Client: The target is a HicB family antitoxin of a type II toxin-antitoxin system from Lachnospiraceae, possibly a single domain of it.

Target sequence: MEKGNCYIYPAILTYEPQQEISVVFPDLNCATSGVDEKDAINSARELLECVLCGLKADNEDIPKPTNISDIKLKSNEKAVLIDFKC

Starting nanobody sequence: QVQLVESGGGLVQAGGSLRLSCTASGYIDKILRMAWYRQAPGKERELVAAIRSSGDTEYADSVKGRFTISRDNTKNTVSLQMDSLKPEDTAVYYCNARIFSRRTRRANDFWGQGTQVTVSS

A model of the two together, with the target as the first chain:
Amino acid sequence: MEKGNCYIYPAILTYEPQQEISVVFPDLNCATSGVDEKDAINSARELLECVLCGLKADNEDIPKPTNISDIKLKSNEKAVLIDFKC
Amino acid sequence: QVQLVESGGGLVQAGGSLRLSCTASGYIDKILRMAWYRQAPGKERELVAAIRSSGDTEYADSVKGRFTISRDNTKNTVSLQMDSLKPEDTAVYYCNARIFSRRTRRANDFWGQGTQVTVSS
Repeated sequence: MEKGNCYIYPAILTYEPQQEISVVFPDLNCATSGVDEKDAINSARELLECVLCGLKADNEDIPKPTNISDIKLKSNEKAVLIDFKC
Repeated sequence: QVQLVESGGGLVQAGGSLRLSCTASGYIDKILRMAWYRQAPGKERELVAAIRSSGDTEYADSVKGRFTISRDNTKNTVSLQMDSLKPEDTAVYYCNARIFSRRTRRANDFWGQGTQVTVSS
């Protein structure tokens, strides 16, 4: 097992006035939110860990991550790379 | 529906100790993280301590070495042992749980009502 068995997935953060920041993982069909950007990123990391650990525990295939440069973003969206086991 | 119930707040002299407890109840698939936040009047709510399902912990710099977070996964309970309390620790303390639902495939934050901690000099 390589020491760099690291999983990195893009998450899409969506910013709306007077709302929490929405977070979606397009490759994993899951979502969370945060009250600010720091919280949103922390929530995304926790969600990524949970979903990936669940896939491994169930012996399911882990979807390959989309290249962040291939994600089309709206003006109110930001793509962020989120890691697990790195 | 998920409910978080806090206990253990109160009035204590500087240098004293308190132990906060919080239990999550209701329909719960998986708790990813439990945490304590606090908010003093006129200030923003800040993270005090967090514990993940892995057992990994995080502390605000201002409480390191004085506060200890612990979790009992069998009872969905998180505790905060607060030692060497200072007047600047006076705040409302809120329990937070981040819970993933398999049905919605969403992780949401749930919050308790808050419990007052007052540290007199």

Where does the nanobody sit?

Consultant: Against a target strand around A31 and a helical face carrying acidic D39 and E46 and nonpolar L47, C50 and V51. In the binder's CDR3, R105 and A107 pair their backbones with target A31, F100 lies against the nonpolar patch, and R98 forms a salt bridge with D39. Numbering is sequential along each chain, not an antibody scheme. All structures are modelled, and every verdict on binding is a prediction from them rather than a measurement.

Client: With that nanobody as the template, what does R33->D/F100->G/R105->W do?

Consultant: It is predicted to be strongly deleterious, and the design has no reliable pose. Binder F100 loses the ring that covered target L47, C50 and V51, R105 loses a side chain able to hydrogen-bond to the L28 and N29 backbone, and D33 brings negative charge near target E46. Any of these could contribute.

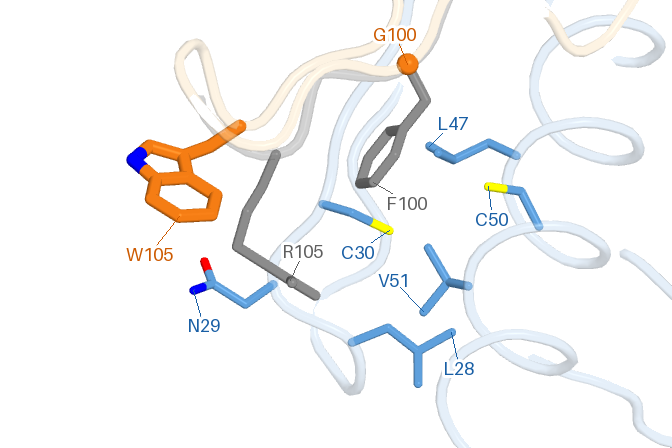
Binder edits R105->W and F100->G, laid onto the template's pose near target L28, N29, L47 and V51, with old side chains gray, new ones orange and target residues blue. Here and below, any dashes link polar atoms that lie close in one sampled model; only those that persist from model to model count as bonds in the text.

Client: And S54->N/R98->L/N108->E?

Consultant: Predicted binding is reduced. Leucine at binder 98 gives up the salt bridge to target D39 and the hydrogen bond to S43, although binder R33 now reaches D39. N54 only grazes target E46, and E108 makes no lasting contact. Losing R98 is a plausible cause, but it is not isolated here.

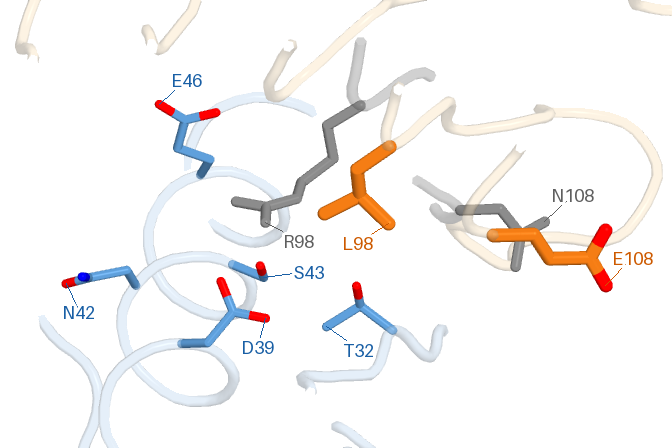
Binder edits R98->L and N108->E with target T32, D39 and S43.

Client: What about R106->K in CDR3?

Consultant: That is predicted to be neutral. Arginine rests against target A31, and lysine touches it more lightly while keeping the charge. The closer contact seems to matter little.

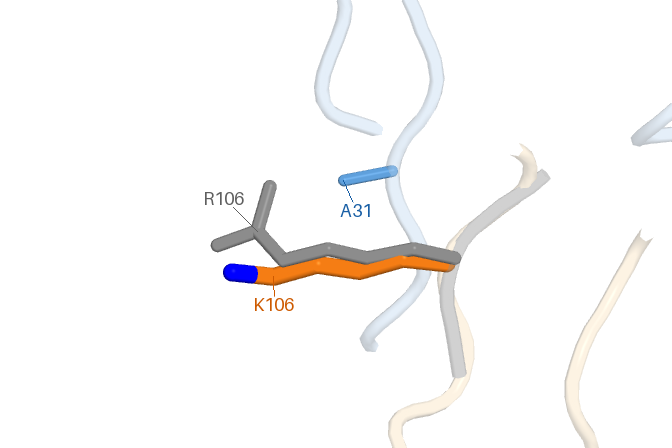
Binder edit R106->K beside target A31.

Client: Next door, R105->Y?

Consultant: The edit is predicted to be deleterious. Tyrosine keeps the backbone pairing with target A31 and the contact with C30, and adds V51. However, it drops arginine's hydrogen bonds to the L28 and N29 backbone, which appear to be worth more in this template.

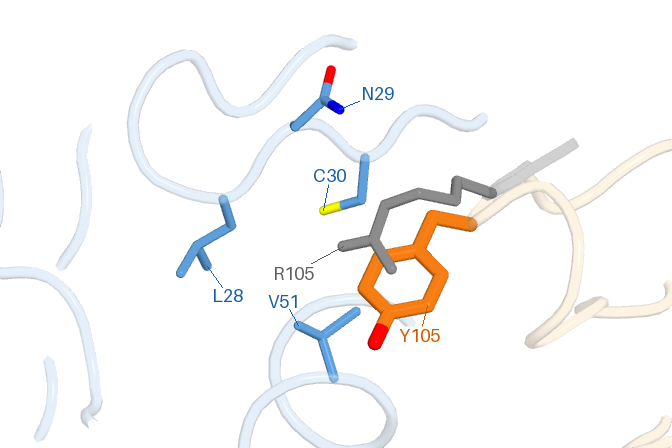
Binder edit R105->Y with target L28, N29, C30 and V51.

Client: In CDR1, L32->P?

Consultant: Predicted binding is sharply reduced. Leucine lies against target E46 and C50, whereas the proline design cannot be placed with confidence. Proline restricts the backbone and lacks an amide hydrogen, so it may distort the loop.

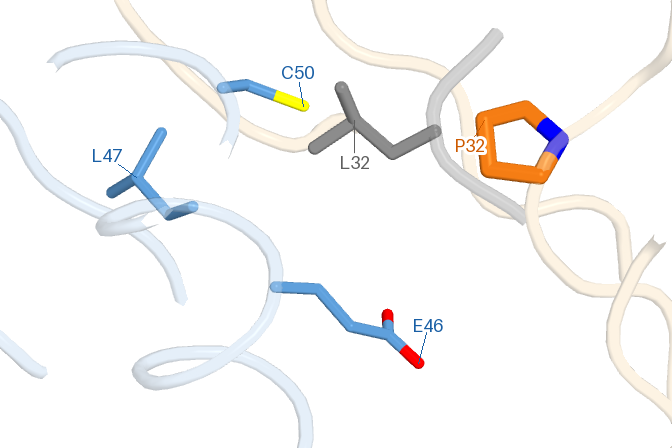
Binder edit L32->P near target E46, L47 and C50.

Client: How does R33->K fare?

Consultant: Predicted binding is unchanged. Arginine only brushes target E46, while lysine forms a salt bridge with D39. An exposed ion pair must compete with water, which may be why it brings no gain.

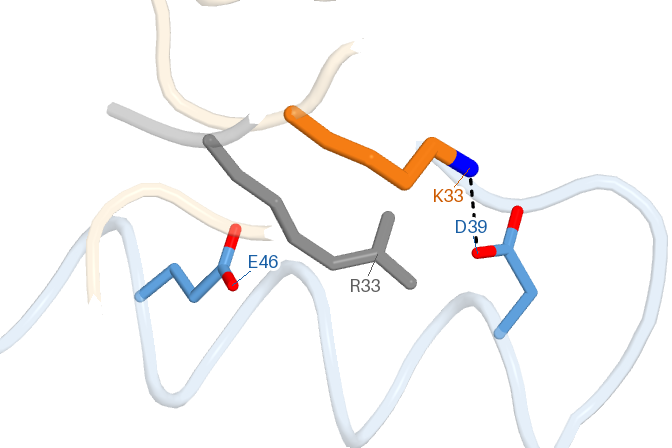
Binder edit R33->K with target D39 and E46.

Client: Over in CDR2, R52->L?

Consultant: This is also predicted to be neutral. Both side chains lean on target E46. The arginine makes no salt bridge in this template, so its charge is apparently dispensable here.

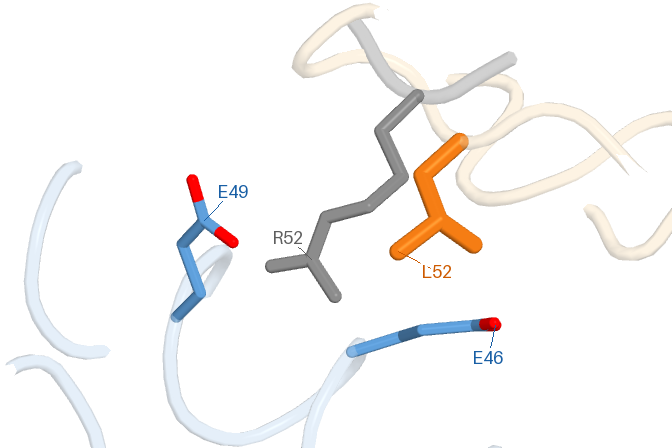
Binder edit R52->L with target E46 and E49.

Client: And S54->T, in the same loop?

Consultant: It leaves predicted binding unchanged. Serine has no persistent contact, and the slightly larger threonine just skims target E49, at the rim of the interface.

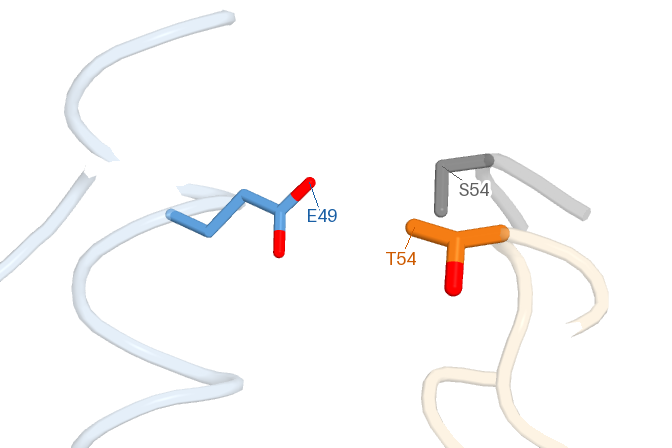
Binder edit A107->V is not drawn here; the view shows S54->T beside target E49.

Client: What happens with A107->V in CDR3?

Consultant: It is predicted to be highly deleterious. Valine retains the backbone pairing with target A31 and the contact with T32, and adds L47, so the contacts alone do not explain the loss. Its branched side chain may crowd the space between the target's strand and helix.

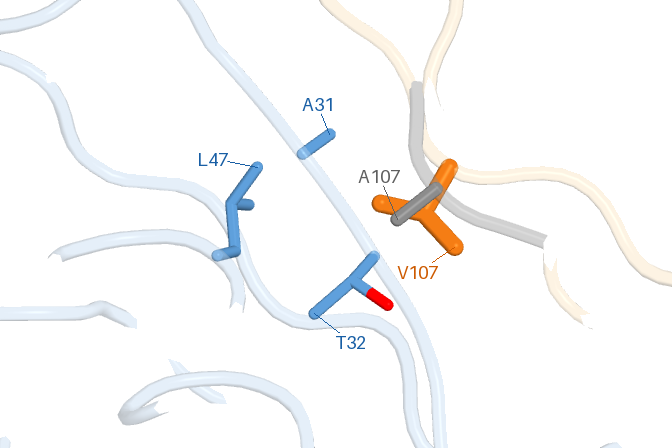
Binder edit A107->V with target A31, T32 and L47.

Client: Then F100->L?

Consultant: Predicted binding is reduced. Leucine still meets target L47 and C50 but no longer reaches V51, and binder R105 loses its hydrogen bond to the N29 backbone. The broad aromatic ring probably fills this patch better.

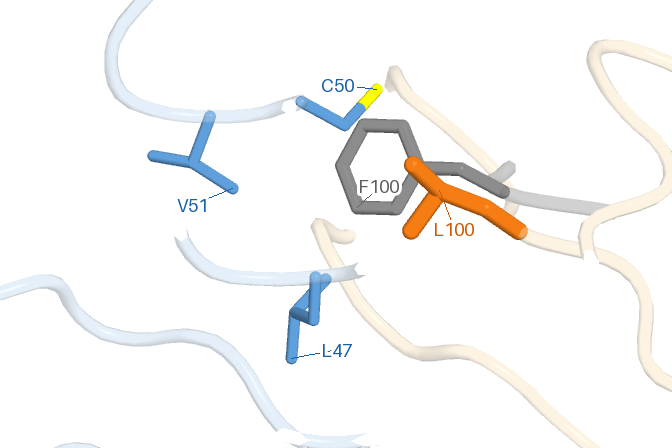
Binder edit F100->L with target L47, C50 and V51.

Client: Back in CDR1, L32->M?

Consultant: The prediction is neutral. Flexible methionine keeps leucine's contacts with target E46 and C50 and extends to L47, but the extra nonpolar contact brings no evident benefit.

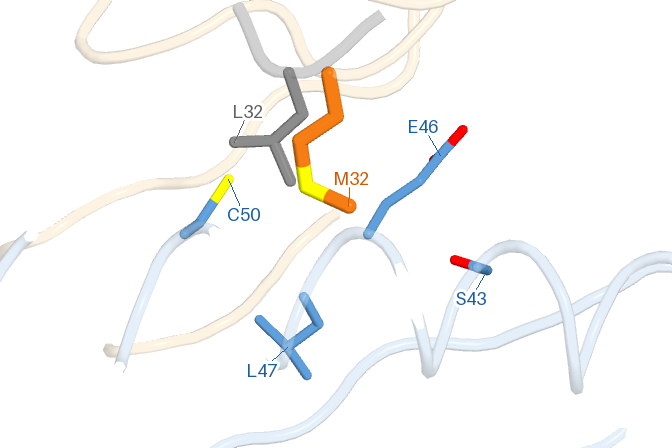
Binder edit L32->M with target E46, L47 and C50.

Client: What does R52->A do?

Consultant: It is predicted to be beneficial, and this design becomes the template. Alanine has much less contact with target E46, but binder L32 now reaches target L47, and binder E58 forms a salt bridge with target K38. Since leucine at 52 is neutral, the gain may come from removing bulk and letting the surfaces settle, rather than from removing charge.

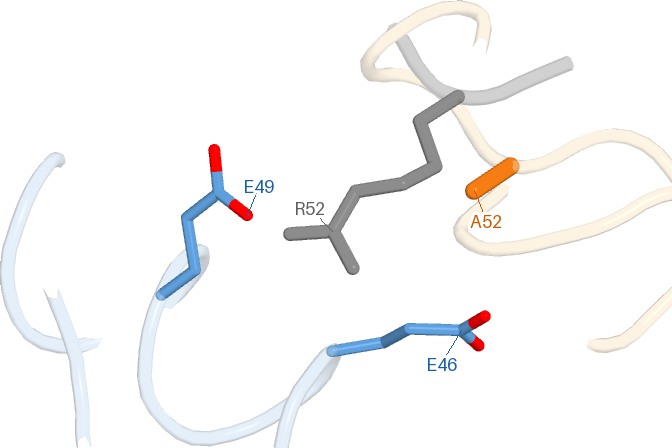
Binder edit R52->A with target E46 and E49.

Client: On that template, L32->N?

Consultant: Predicted binding is improved, so the edit is carried forward. Asparagine stays against target E46 and leaves L47 and C50. Binder S53 and the backbone of R33 now hydrogen-bond to E46. Meanwhile, binder R98 loses its hydrogen bond to S43, R105 its bond to N29, and A107 its packing against T32. A smaller, polar residue seems to allow a worthwhile rearrangement around the glutamate.

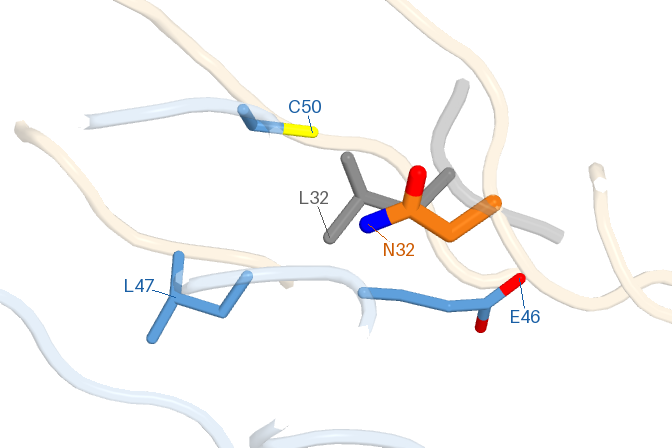
Binder edit L32->N with target E46, L47 and C50.

Client: How about N32->R/S53->T/R98->Q?

Consultant: Predicted binding is greatly reduced, and no dependable pose emerges. Binder N32 and S53 both engaged target E46, and neutral glutamine cannot replace the salt bridge from R98 to D39. With both acidic sites disturbed, no single edit can be blamed.

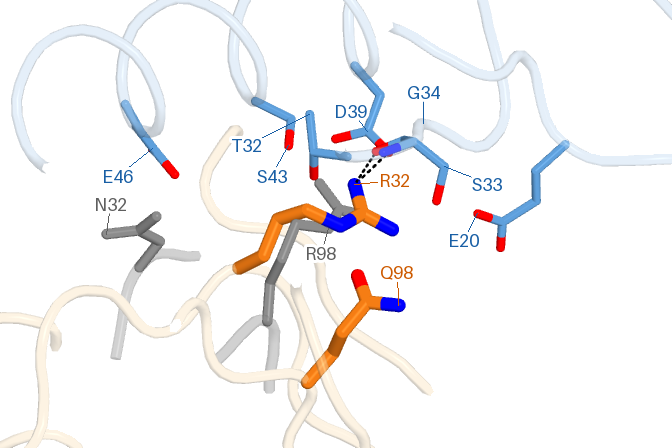
Binder edits N32->R and R98->Q with target D39, S43 and E46.

Client: And R33->L/A52->R/N108->D?

Consultant: The combination is predicted to be beneficial and becomes the template. The restored binder R52 now forms salt bridges with target D39 and E46 and lies against N42. L33 gives up the bonds R33 made to those acids, binder S53 lets go of E46, and R98 leaves S43. D108 has no lasting contact. R52 may be taking over from R33, though the edits' separate contributions are unknown.

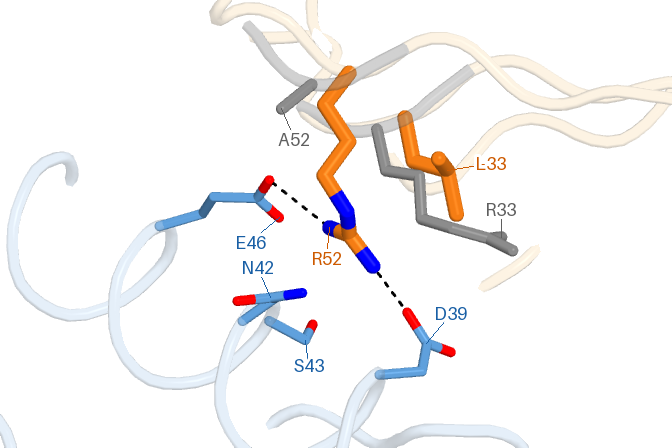
Binder edits A52->R and R33->L with target D39, N42 and E46.

Client: In CDR3, what about D109->Y?

Consultant: It is predicted to be strongly deleterious. Aspartate sits near the like-charged target E20. Tyrosine removes that pairing and hydrogen-bonds to D39, while binder R98 gains contacts with target S43 and E46. These changes look favorable and do not explain the result, although the bulky ring might disturb CDR3.

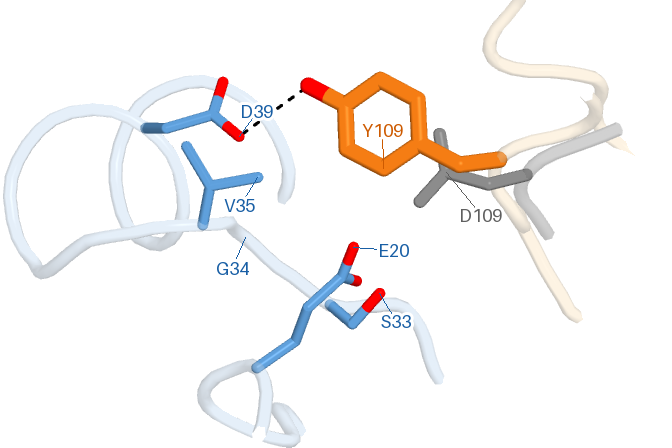
Binder edit D109->Y with target E20, V35 and D39.

Client: And N32->L/R105->Y/D109->H?

Consultant: Predicted binding is reduced by a wide margin. L32 and Y105 keep the contacts of the residues they replace, and H109 rests against target E20. Binder R98 again gains S43 and E46, but R52 loses its salt bridge to D39 and K30 leaves target C50. This design cannot separate the causes.

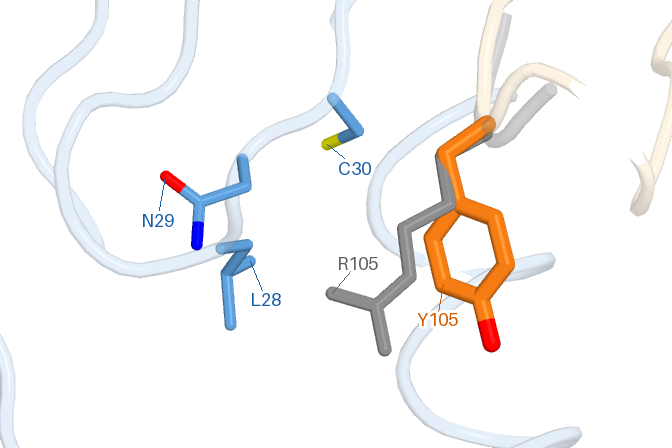
Binder edit R105->Y with target L28, N29 and C30.

Client: What about R105->Y alone on the current template?

Consultant: Here it is predicted to be neutral, and the template keeps arginine. Tyrosine preserves the contacts with target C30 and A31 and adds V51. In this template R105 already lacks its hydrogen bonds to L28 and N29, which probably explains why the edit costs less than before. It also directs suspicion in the previous design toward positions 32 and 109, or the combination.

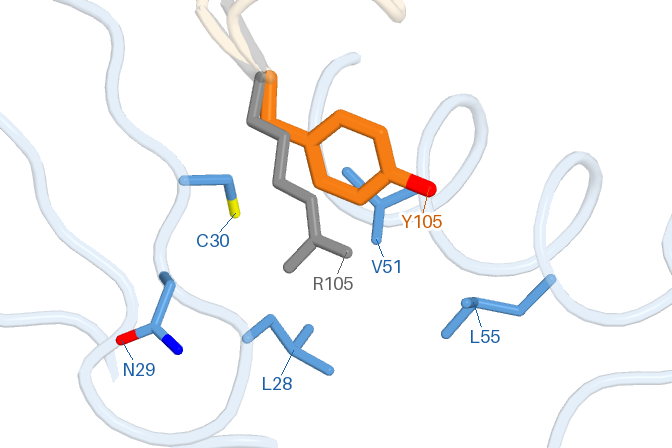
Binder edit R105->Y with target L28, N29, C30, V51 and L55.

Client: And R98->S?

Consultant: Predicted binding is severely reduced, with no trustworthy pose. Serine is too short and lacks the charge to replace arginine's salt bridge with target D39. As a lone edit, it supports R98 as an anchor, even with binder R52 available to the same acid.

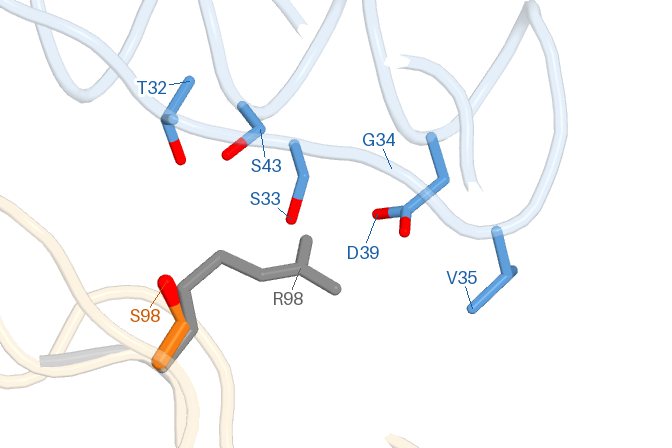
Binder edit R98->S, laid onto the template's pose near target T32, D39 and S43.

Client: Which design is best overall?

Consultant: The current template, which differs from the start by L32->N/R33->L/N108->D, with position 52 back to arginine. Its predicted binding is greatly improved over the start, and its modelled interface is confident.

Final sequence: QVQLVESGGGLVQAGGSLRLSCTASGYIDKINLMAWYRQAPGKERELVAAIRSSGDTEYADSVKGRFTISRDNTKNTVSLQMDSLKPEDTAVYYCNARIFSRRTRRADDFWGQGTQVTVSS

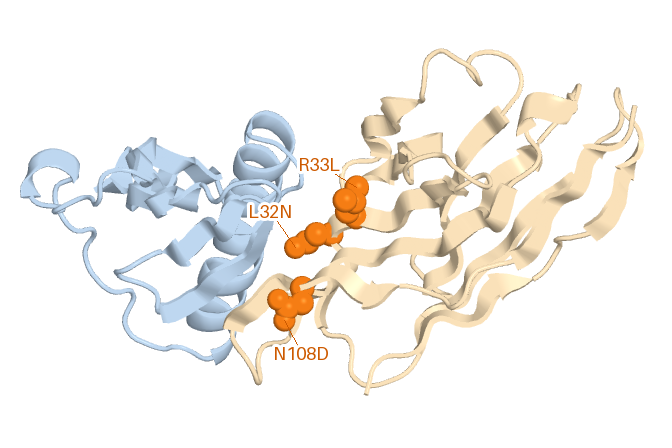
The whole final complex, with the target pale blue, the binder pale orange and side chains that differ from the start as orange spheres.

Client: So what does this target want from a binder?

Consultant: The predictions favor positive charge placed to meet its acids. That means arginine at binder 98 for target D39 and, in the final setting, arginine at 52 for D39 and E46. Binder R102 also pairs with target D58, though no edit probes it. They favor phenylalanine at binder 100 across target L47, C50 and V51, a small polar asparagine at 32 beside E46, and backbone pairing from 105 and 107 to target A31, with 107 kept as alanine.

Binder 54 and 106 tolerate conservative edits, while the best choice at 52 and 105 depends on the surrounding residues. The predictions argue against removing R98, shrinking F100, or putting proline at 32, valine at 107 or tyrosine at 109. An added contact or a removed like-charge pair is not enough by itself to improve predicted binding.